Replacements in a nanobody modelled against an actinomycete cupin

A tryptophan near the C terminus, set among prolines and valines, is the most distinctive residue of this site on a cupin domain-containing protein from Actinomycetes. The binder is a nanobody, and both chains are numbered sequentially, without an antibody numbering scheme. All structures and outcomes here are computed predictions, with no laboratory measurement behind them.

Target sequence: MTLHVHLQTARTVGTAAATMRTLASPSSEPTMPFAVWRTELPAGSRGPEHTIDVDQFVVVVEGVIDVTVERSTYVVRSGDGLKLPAGASRTVSASGPAAAATLTVGQPGARASVGDADPVLVPWTA

Starting nanobody: QVQLQESGGGLVQAGGSLRLSCAASGQTLSRYAIGWFRQAPGKEREFVALITPLFDATYYADSVQGRFTISRDNAETTVYLQMNSLKPEDTAVYYCAAILKPTWGREEDVDYWGQGTQVTVSS

A model of the two together, with the target as the first chain:
Amino acid sequence: MTLHVHLQTARTVGTAAATMRTLASPSSEPTMPFAVWRTELPAGSRGPEHTIDVDQFVVVVEGVIDVTVERSTYVVRSGDGLKLPAGASRTVSASGPAAAATLTVGQPGARASVGDADPVLVPWTA
Amino acid sequence: QVQLQESGGGLVQAGGSLRLSCAASGQTLSRYAIGWFRQAPGKEREFVALITPLFDATYYADSVQGRFTISRDNAETTVYLQMNSLKPEDTAVYYCAAILKPTWGREEDVDYWGQGTQVTVSS
């Protein structure tokens, strides 16, 4: 069992909007009760509107993100966090001139959906 | 049922490019991740690349990172693997795979396989 997880060797998944690097999940440690991942957002990125079926908590570690939850928009700065309730619609953006990075923790095996579409597994949380 | 049909394999010189296609039946791409695996003679089948539904999240084996790109068409019926800067060690049969729970790109997680298409890279 390896206790020290190096970011450089973490499982990495990319989307058009962001890069996710998984630091902890059941895939690497089967008894792990949560998933933790770093998200890197290029300046100007805007992720899709979606829901997640479990609670998540995000902390901004670099830069600034804008998160719309339902109809409210939150500007979350480095050092601050935001609760992302299960079932609440959200959109995450890095609207400023600089890239942003976050750390997120949540229950593993999260499923995401858009509108009434069937939920799909979010791979960086498993 | 999921049916996967590969095409686009062939012979190419080192440094060249090839694009593989995987046509998927029905609504496969809305629910399944589609991946590519490859098998060289005498070796185990190994993961190459994967694209997921919803977010179009992609990830790649270290050996192909930066050279290969996985994508899907707008109709969401076909997944492509663009292979650039090909090397002789990329020679293999390439298989399309459908995966409902895509975690570490593991062969045992594959739910459905295509028939395979040969890629040969000459020096």

In the starting complex, the binder's CDR2 supplies most of the contacts. Its Pro53 rests on target Val120, Leu54 on Ala112, Val114 and Val120, and Phe55 on Pro48, His50, Ala112 and that tryptophan, Trp124. Binder Thr58 hydrogen-bonds to target Gly14, while Trp104 in CDR3 lies against target Arg11. Each design modifies the baseline, meaning the best sequence so far, and is compared with it. Replacements always refer to the binder.

The first design is Thr58→Ile in CDR2, where the threonine bonds to the backbone of target Gly14 through both its main chain and its hydroxyl. What this variant does to predicted binding is essentially nothing, and the baseline stands. Isoleucine keeps only the main-chain bond, which suggests that the hydroxyl is dispensable.

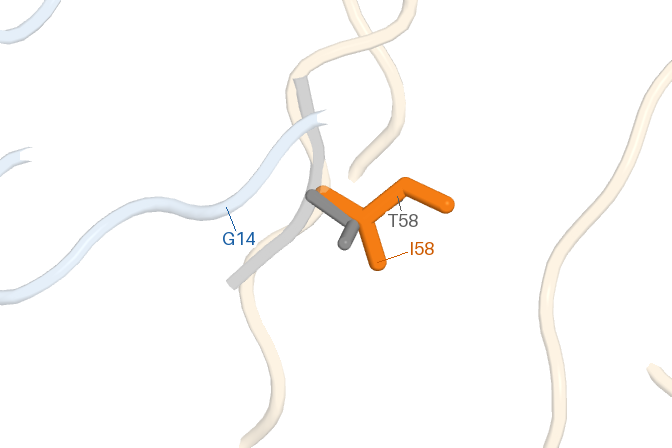
Thr58→Ile beside target Gly14, with the old side chain in gray, the new one in orange and target residues in blue. In every panel, a dashed line is a polar contact in that particular model; the description keeps to bonds found in a majority of the models.

Pro102→Gln and Thr103→Trp come together in CDR3, where the proline grazes target Leu121 and the threonine lightly touches Arg11 and Ser27. Predicted binding deteriorates, and the pair is dropped. The complex cannot be placed reliably, so there are no new contacts to interpret. Lost loop rigidity or added bulk could be responsible.

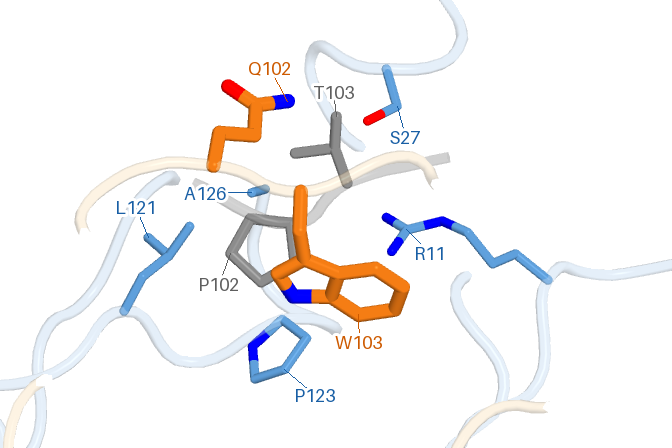
Pro102→Gln and Thr103→Trp with target Arg11, Ser27, Leu121, Pro123 and Ala126.

The next design combines Phe55→Tyr, at the CDR2 ring lying against target Pro48, His50, Ala112 and Trp124, with Trp104→Phe, at the CDR3 ring on Arg11. If both are introduced, binding is expected to weaken sharply, so neither is kept. No trustworthy arrangement emerges. Although each replacement preserves an aromatic ring, an added hydroxyl or a smaller ring face may fit poorly, and their effects cannot be separated.

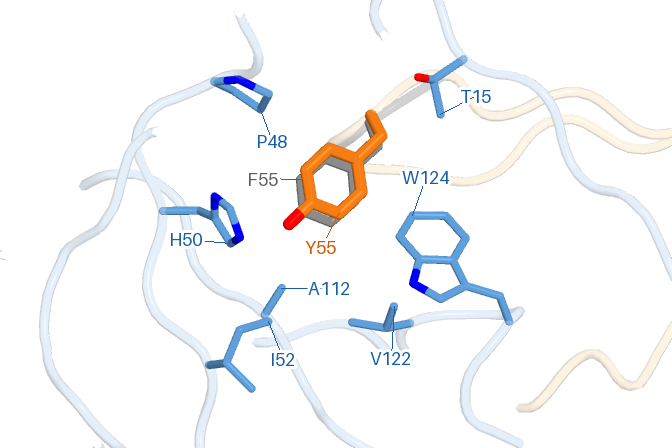
Phe55→Tyr with target Thr15, Pro48, His50, Ala112 and Trp124.

Lys101→Glu reverses the charge of a CDR3 residue that only brushes target Leu121. In a word, the prediction is better, and this design becomes the baseline. Glu101 forms a salt bridge with target Arg111, and binder Arg31 gains one with target Asp118. The likely reason is that an acid complements the arginine, which a lysine would tend to repel.

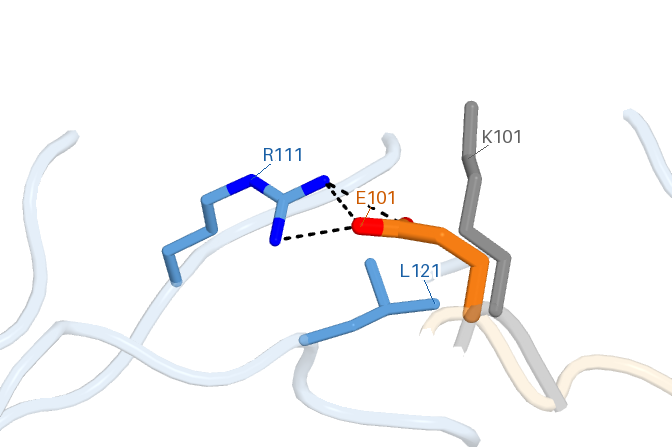
Lys101→Glu with target Arg111 and Leu121.

Leu29→Ser changes a CDR1 residue with no persistent target contact, while Thr58→His changes the CDR2 residue bonded to target Gly14. Their effect on predicted binding is favorable, and both enter the baseline. Ser29 also stays clear of the target, whereas His58 retains the hydrogen bonding and lies against Gly14 and Thr15. Binder Trp104 gains packing on target Val13 and Trp124 and a bond to the Ala126 backbone, although binder Thr103 loses a backbone bond to Arg11. The histidine's broader contact is a plausible cause, but an indirect contribution from the serine cannot be excluded.

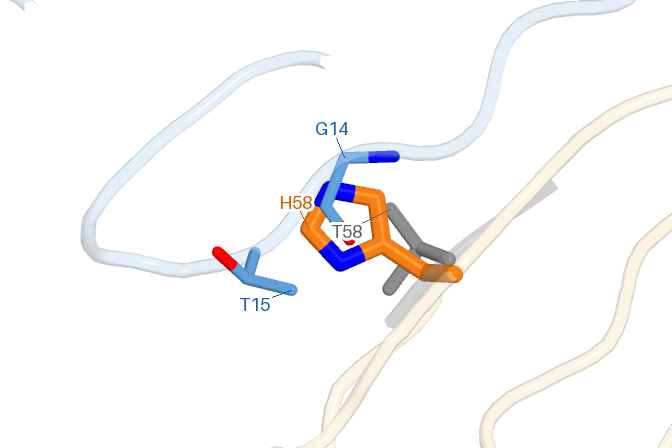
Thr58→His with target Gly14 and Thr15.

Trp104→His alters a CDR3 residue that now contacts target Arg11, Val13, Thr22, Ser27 and Trp124 and hydrogen-bonds to Ser27 and the Ala126 backbone. What this does to modelled binding is reduce it, and tryptophan stays. Histidine retains only the packing on Arg11 and Ser27, and the return of the bond from binder Thr103 to Arg11 does not compensate. The smaller ring probably cannot span the target's N-terminal and C-terminal segments.

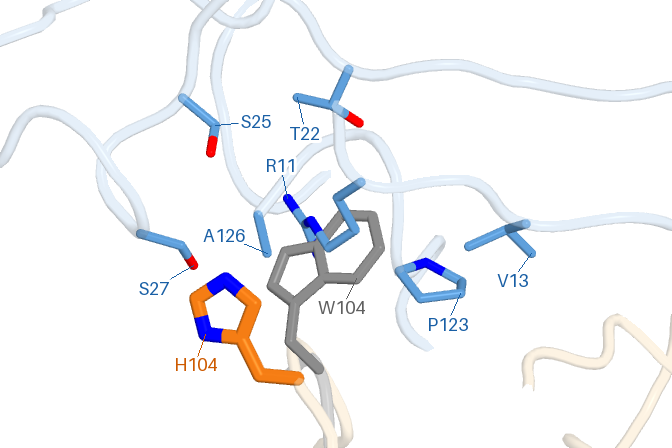
Trp104→His with target Arg11, Val13, Thr22, Ser27 and Ala126.

Pro53→Leu and Phe55→Tyr are paired in CDR2, where the proline just reaches target Val120 and the phenylalanine sits against Pro48, His50, Ala112 and Val114. Computed binding declines, and the baseline is unchanged. Leu53 makes no lasting contact, Tyr55 keeps only Pro48 and Val114, and binder Leu54 loses target Val114. The hydroxyl may displace the ring from its largely nonpolar seat, though the leucine could equally disturb the loop.

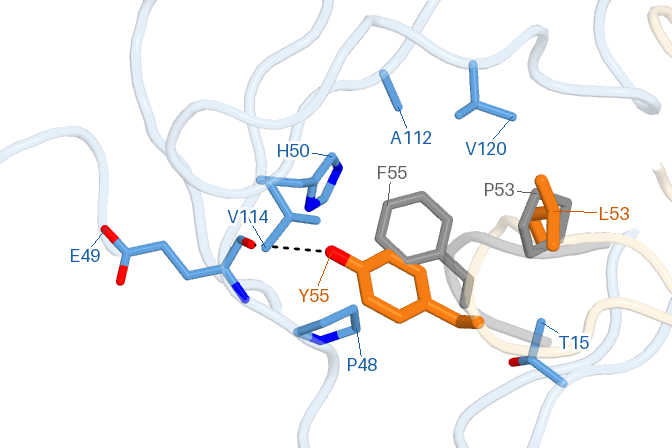
Phe55→Tyr and Pro53→Leu with target Pro48, His50, Ala112, Val114 and Val120.

Leu54→Phe enlarges the CDR2 side chain that covers target Ala112, Ser113, Val114 and Val120. With this replacement, binding is expected to stay about the same, and leucine is retained. The ring keeps Ala112 and Val120 and exchanges the others for His50, Val122 and Trp124, while binder Phe55 loses Ala112. One hydrophobic arrangement appears to substitute for another.

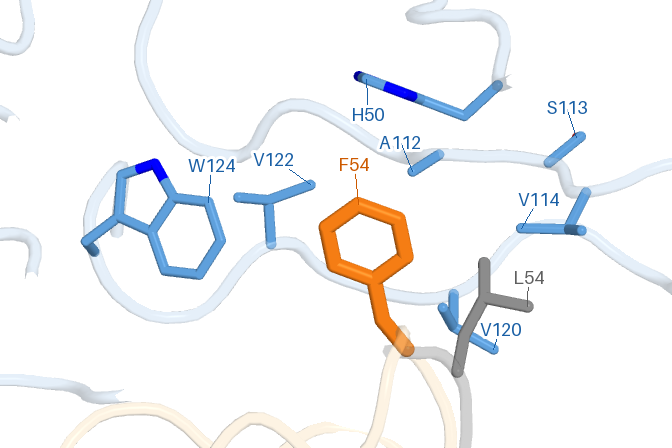
Leu54→Phe with target His50, Ala112, Val114, Val120, Val122 and Trp124.

Pro102→Val replaces the CDR3 proline at the edge of target Leu121 and Pro123. The prediction, in a word, is worse, and the design is set aside. Valine makes the same slight contacts, but binder Trp104 loses its packing on target Trp124 and its bond to Ala126. The proline probably shapes the loop that presents the tryptophan, which would also fit the earlier design containing Gln102.

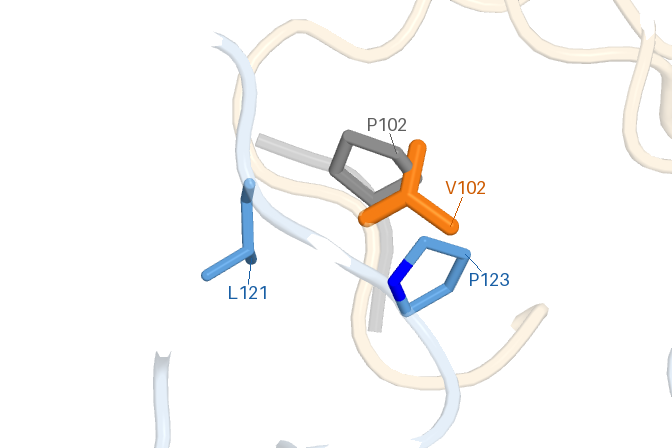
Pro102→Val with target Leu121 and Pro123.

Ala57→Thr adds bulk to a CDR2 residue that lightly touches target Val13, Gly14, Thr15, Pro123 and Trp124. The predicted effect is strongly detrimental, and alanine remains. No dependable complex is obtained, so the cause is uncertain. A methyl group with such close neighbours may occupy a space too tight for a branched side chain.

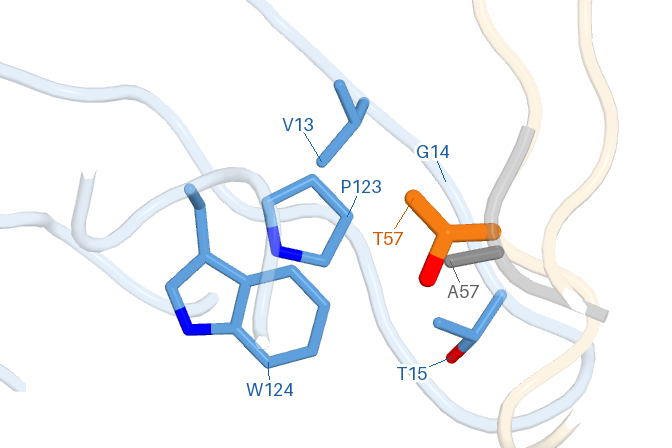
Ala57→Thr with target Val13, Gly14, Thr15, Pro123 and Trp124.

Leu54→Asp puts a charge at the CDR2 position resting on target Ala112, Ser113, Val114 and Val120. This variant greatly reduces predicted binding and is not carried forward. Aspartate keeps only Val120, and binder Trp104 loses target Val13 and Trp124, although binder Thr103 regains its bond to Arg11. Since phenylalanine is tolerated here, the likely problem is a short, charged group on a hydrophobic patch.

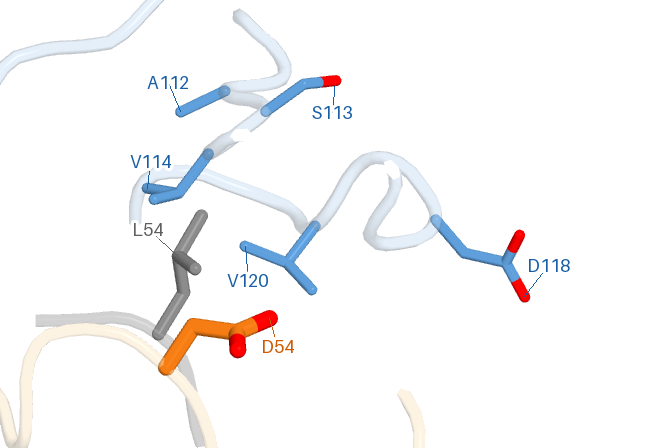
Leu54→Asp with target Ala112, Ser113, Val114, Asp118 and Val120.

Trp104→Phe and Glu108→Gly both lie in CDR3, where the tryptophan reaches from target Arg11, Val13, Thr22 and Ser27 to Trp124 and Ala126, and the glutamate has no regular partner on the target. Modelled binding deteriorates, and both are discarded. Phe104 touches only Arg11, while Gly108 remains out of contact. Loss of the indole's surface and hydrogen-bond donor is a likely cause, in line with the histidine result, but glycine may also loosen the loop.

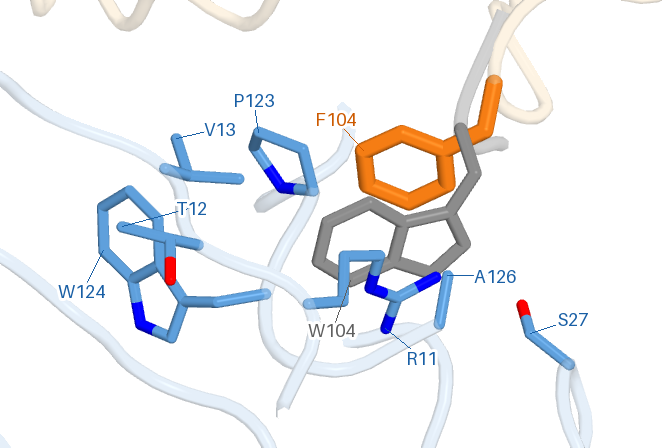
Trp104→Phe with target Arg11, Val13, Ser27, Trp124 and Ala126.

Thr52→Tyr changes a CDR2 residue in marginal contact with target Pro123. If it is introduced, binding is predicted to improve, and the design becomes the baseline. Tyrosine settles against Pro123, binder Leu54 gains target Val122, and binder Phe55 gains Thr15 and Trp124. In exchange, Leu54 loses Val114, Phe55 loses Ala112, and the salt bridge from binder Arg31 to target Asp118 disappears. Aromatic rings pack well on proline, which probably helps outweigh these losses.

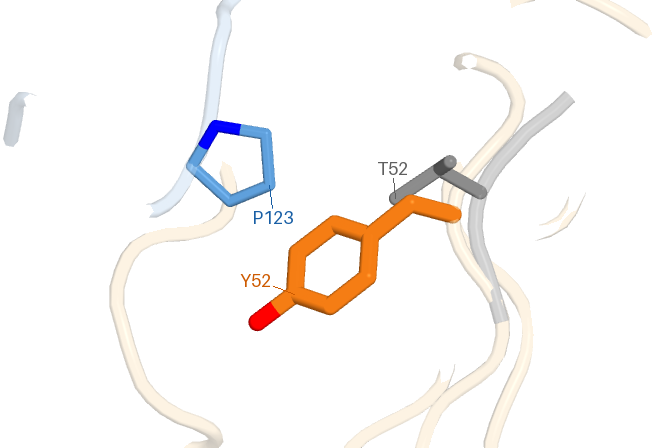
Thr52→Tyr with target Pro123.

Pro53→His and Ala57→Asp are combined in CDR2, where the proline rests on target Val120 and the alanine skirts Val13, Gly14, Thr15 and Trp124. The prediction is much worse, and the pair is rejected. The binder finds no reliable placement. Crowding and a buried charge at position 57 would agree with the threonine result, although the histidine may share responsibility.

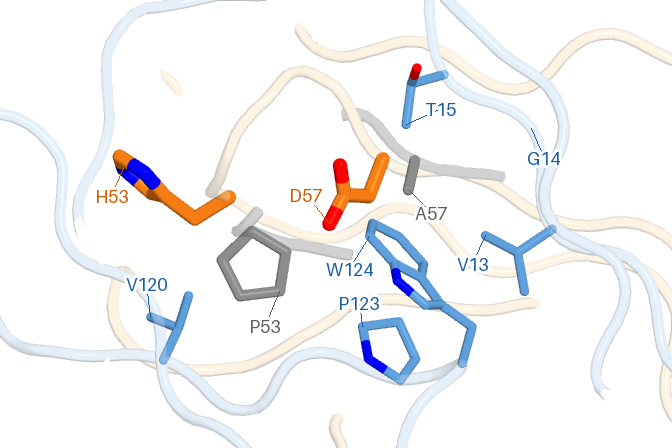
Ala57→Asp and Pro53→His with target Val13, Gly14, Thr15, Val120 and Trp124.

Pro53→Asn replaces the same CDR2 proline on target Val120. The effect on predicted binding is neutral, and the baseline stands. Asparagine only grazes Val120, while binder Tyr52 gains target Val13 and binder Phe55 loses Thr15. Proline therefore seems inessential here, at least when its substitute is small.

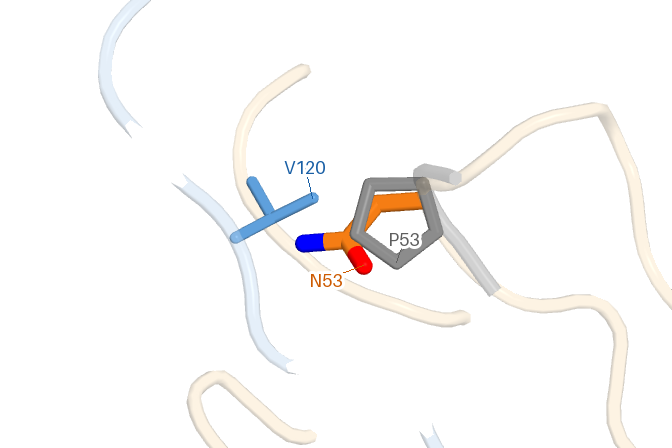
Pro53→Asn with target Val120.

The best design overall carries Leu29→Ser, Thr52→Tyr, Thr58→His and Lys101→Glu. Its interface is modelled with confidence, and its predicted binding is far better than that of the starting nanobody.

Final nanobody: QVQLQESGGGLVQAGGSLRLSCAASGQTSSRYAIGWFRQAPGKEREFVALIYPLFDAHYYADSVQGRFTISRDNAETTVYLQMNSLKPEDTAVYYCAAILEPTWGREEDVDYWGQGTQVTVSS

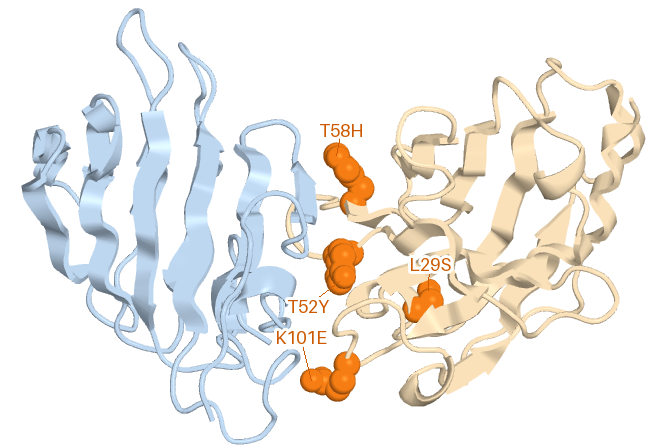
The final complex, with the target in pale blue, the binder in pale orange and side chains that differ from the start as orange spheres.

For this target, the predictions favor a hydrophobic CDR2 surface: tyrosine at binder position 52 against target Pro123, leucine or phenylalanine at 54 over Ala112, Val120 and Val122, and phenylalanine at 55 among Pro48, His50 and Trp124. Position 58 pairs with the backbone of target Gly14 and accepts several side chains, with histidine, introduced alongside Ser29, adding contact with Thr15. In CDR3, the predictions favor glutamate at 101 opposite target Arg111, proline at 102, and tryptophan at 104 linking target Arg11, Val13 and Ser27 to the C terminus. They argue against aspartate at 54, enlarging Ala57, replacing Pro102 and shrinking the ring at 104. Tyrosine at 55 and bulky residues at 53 or 103 are also suspect, although these appear only in paired replacements.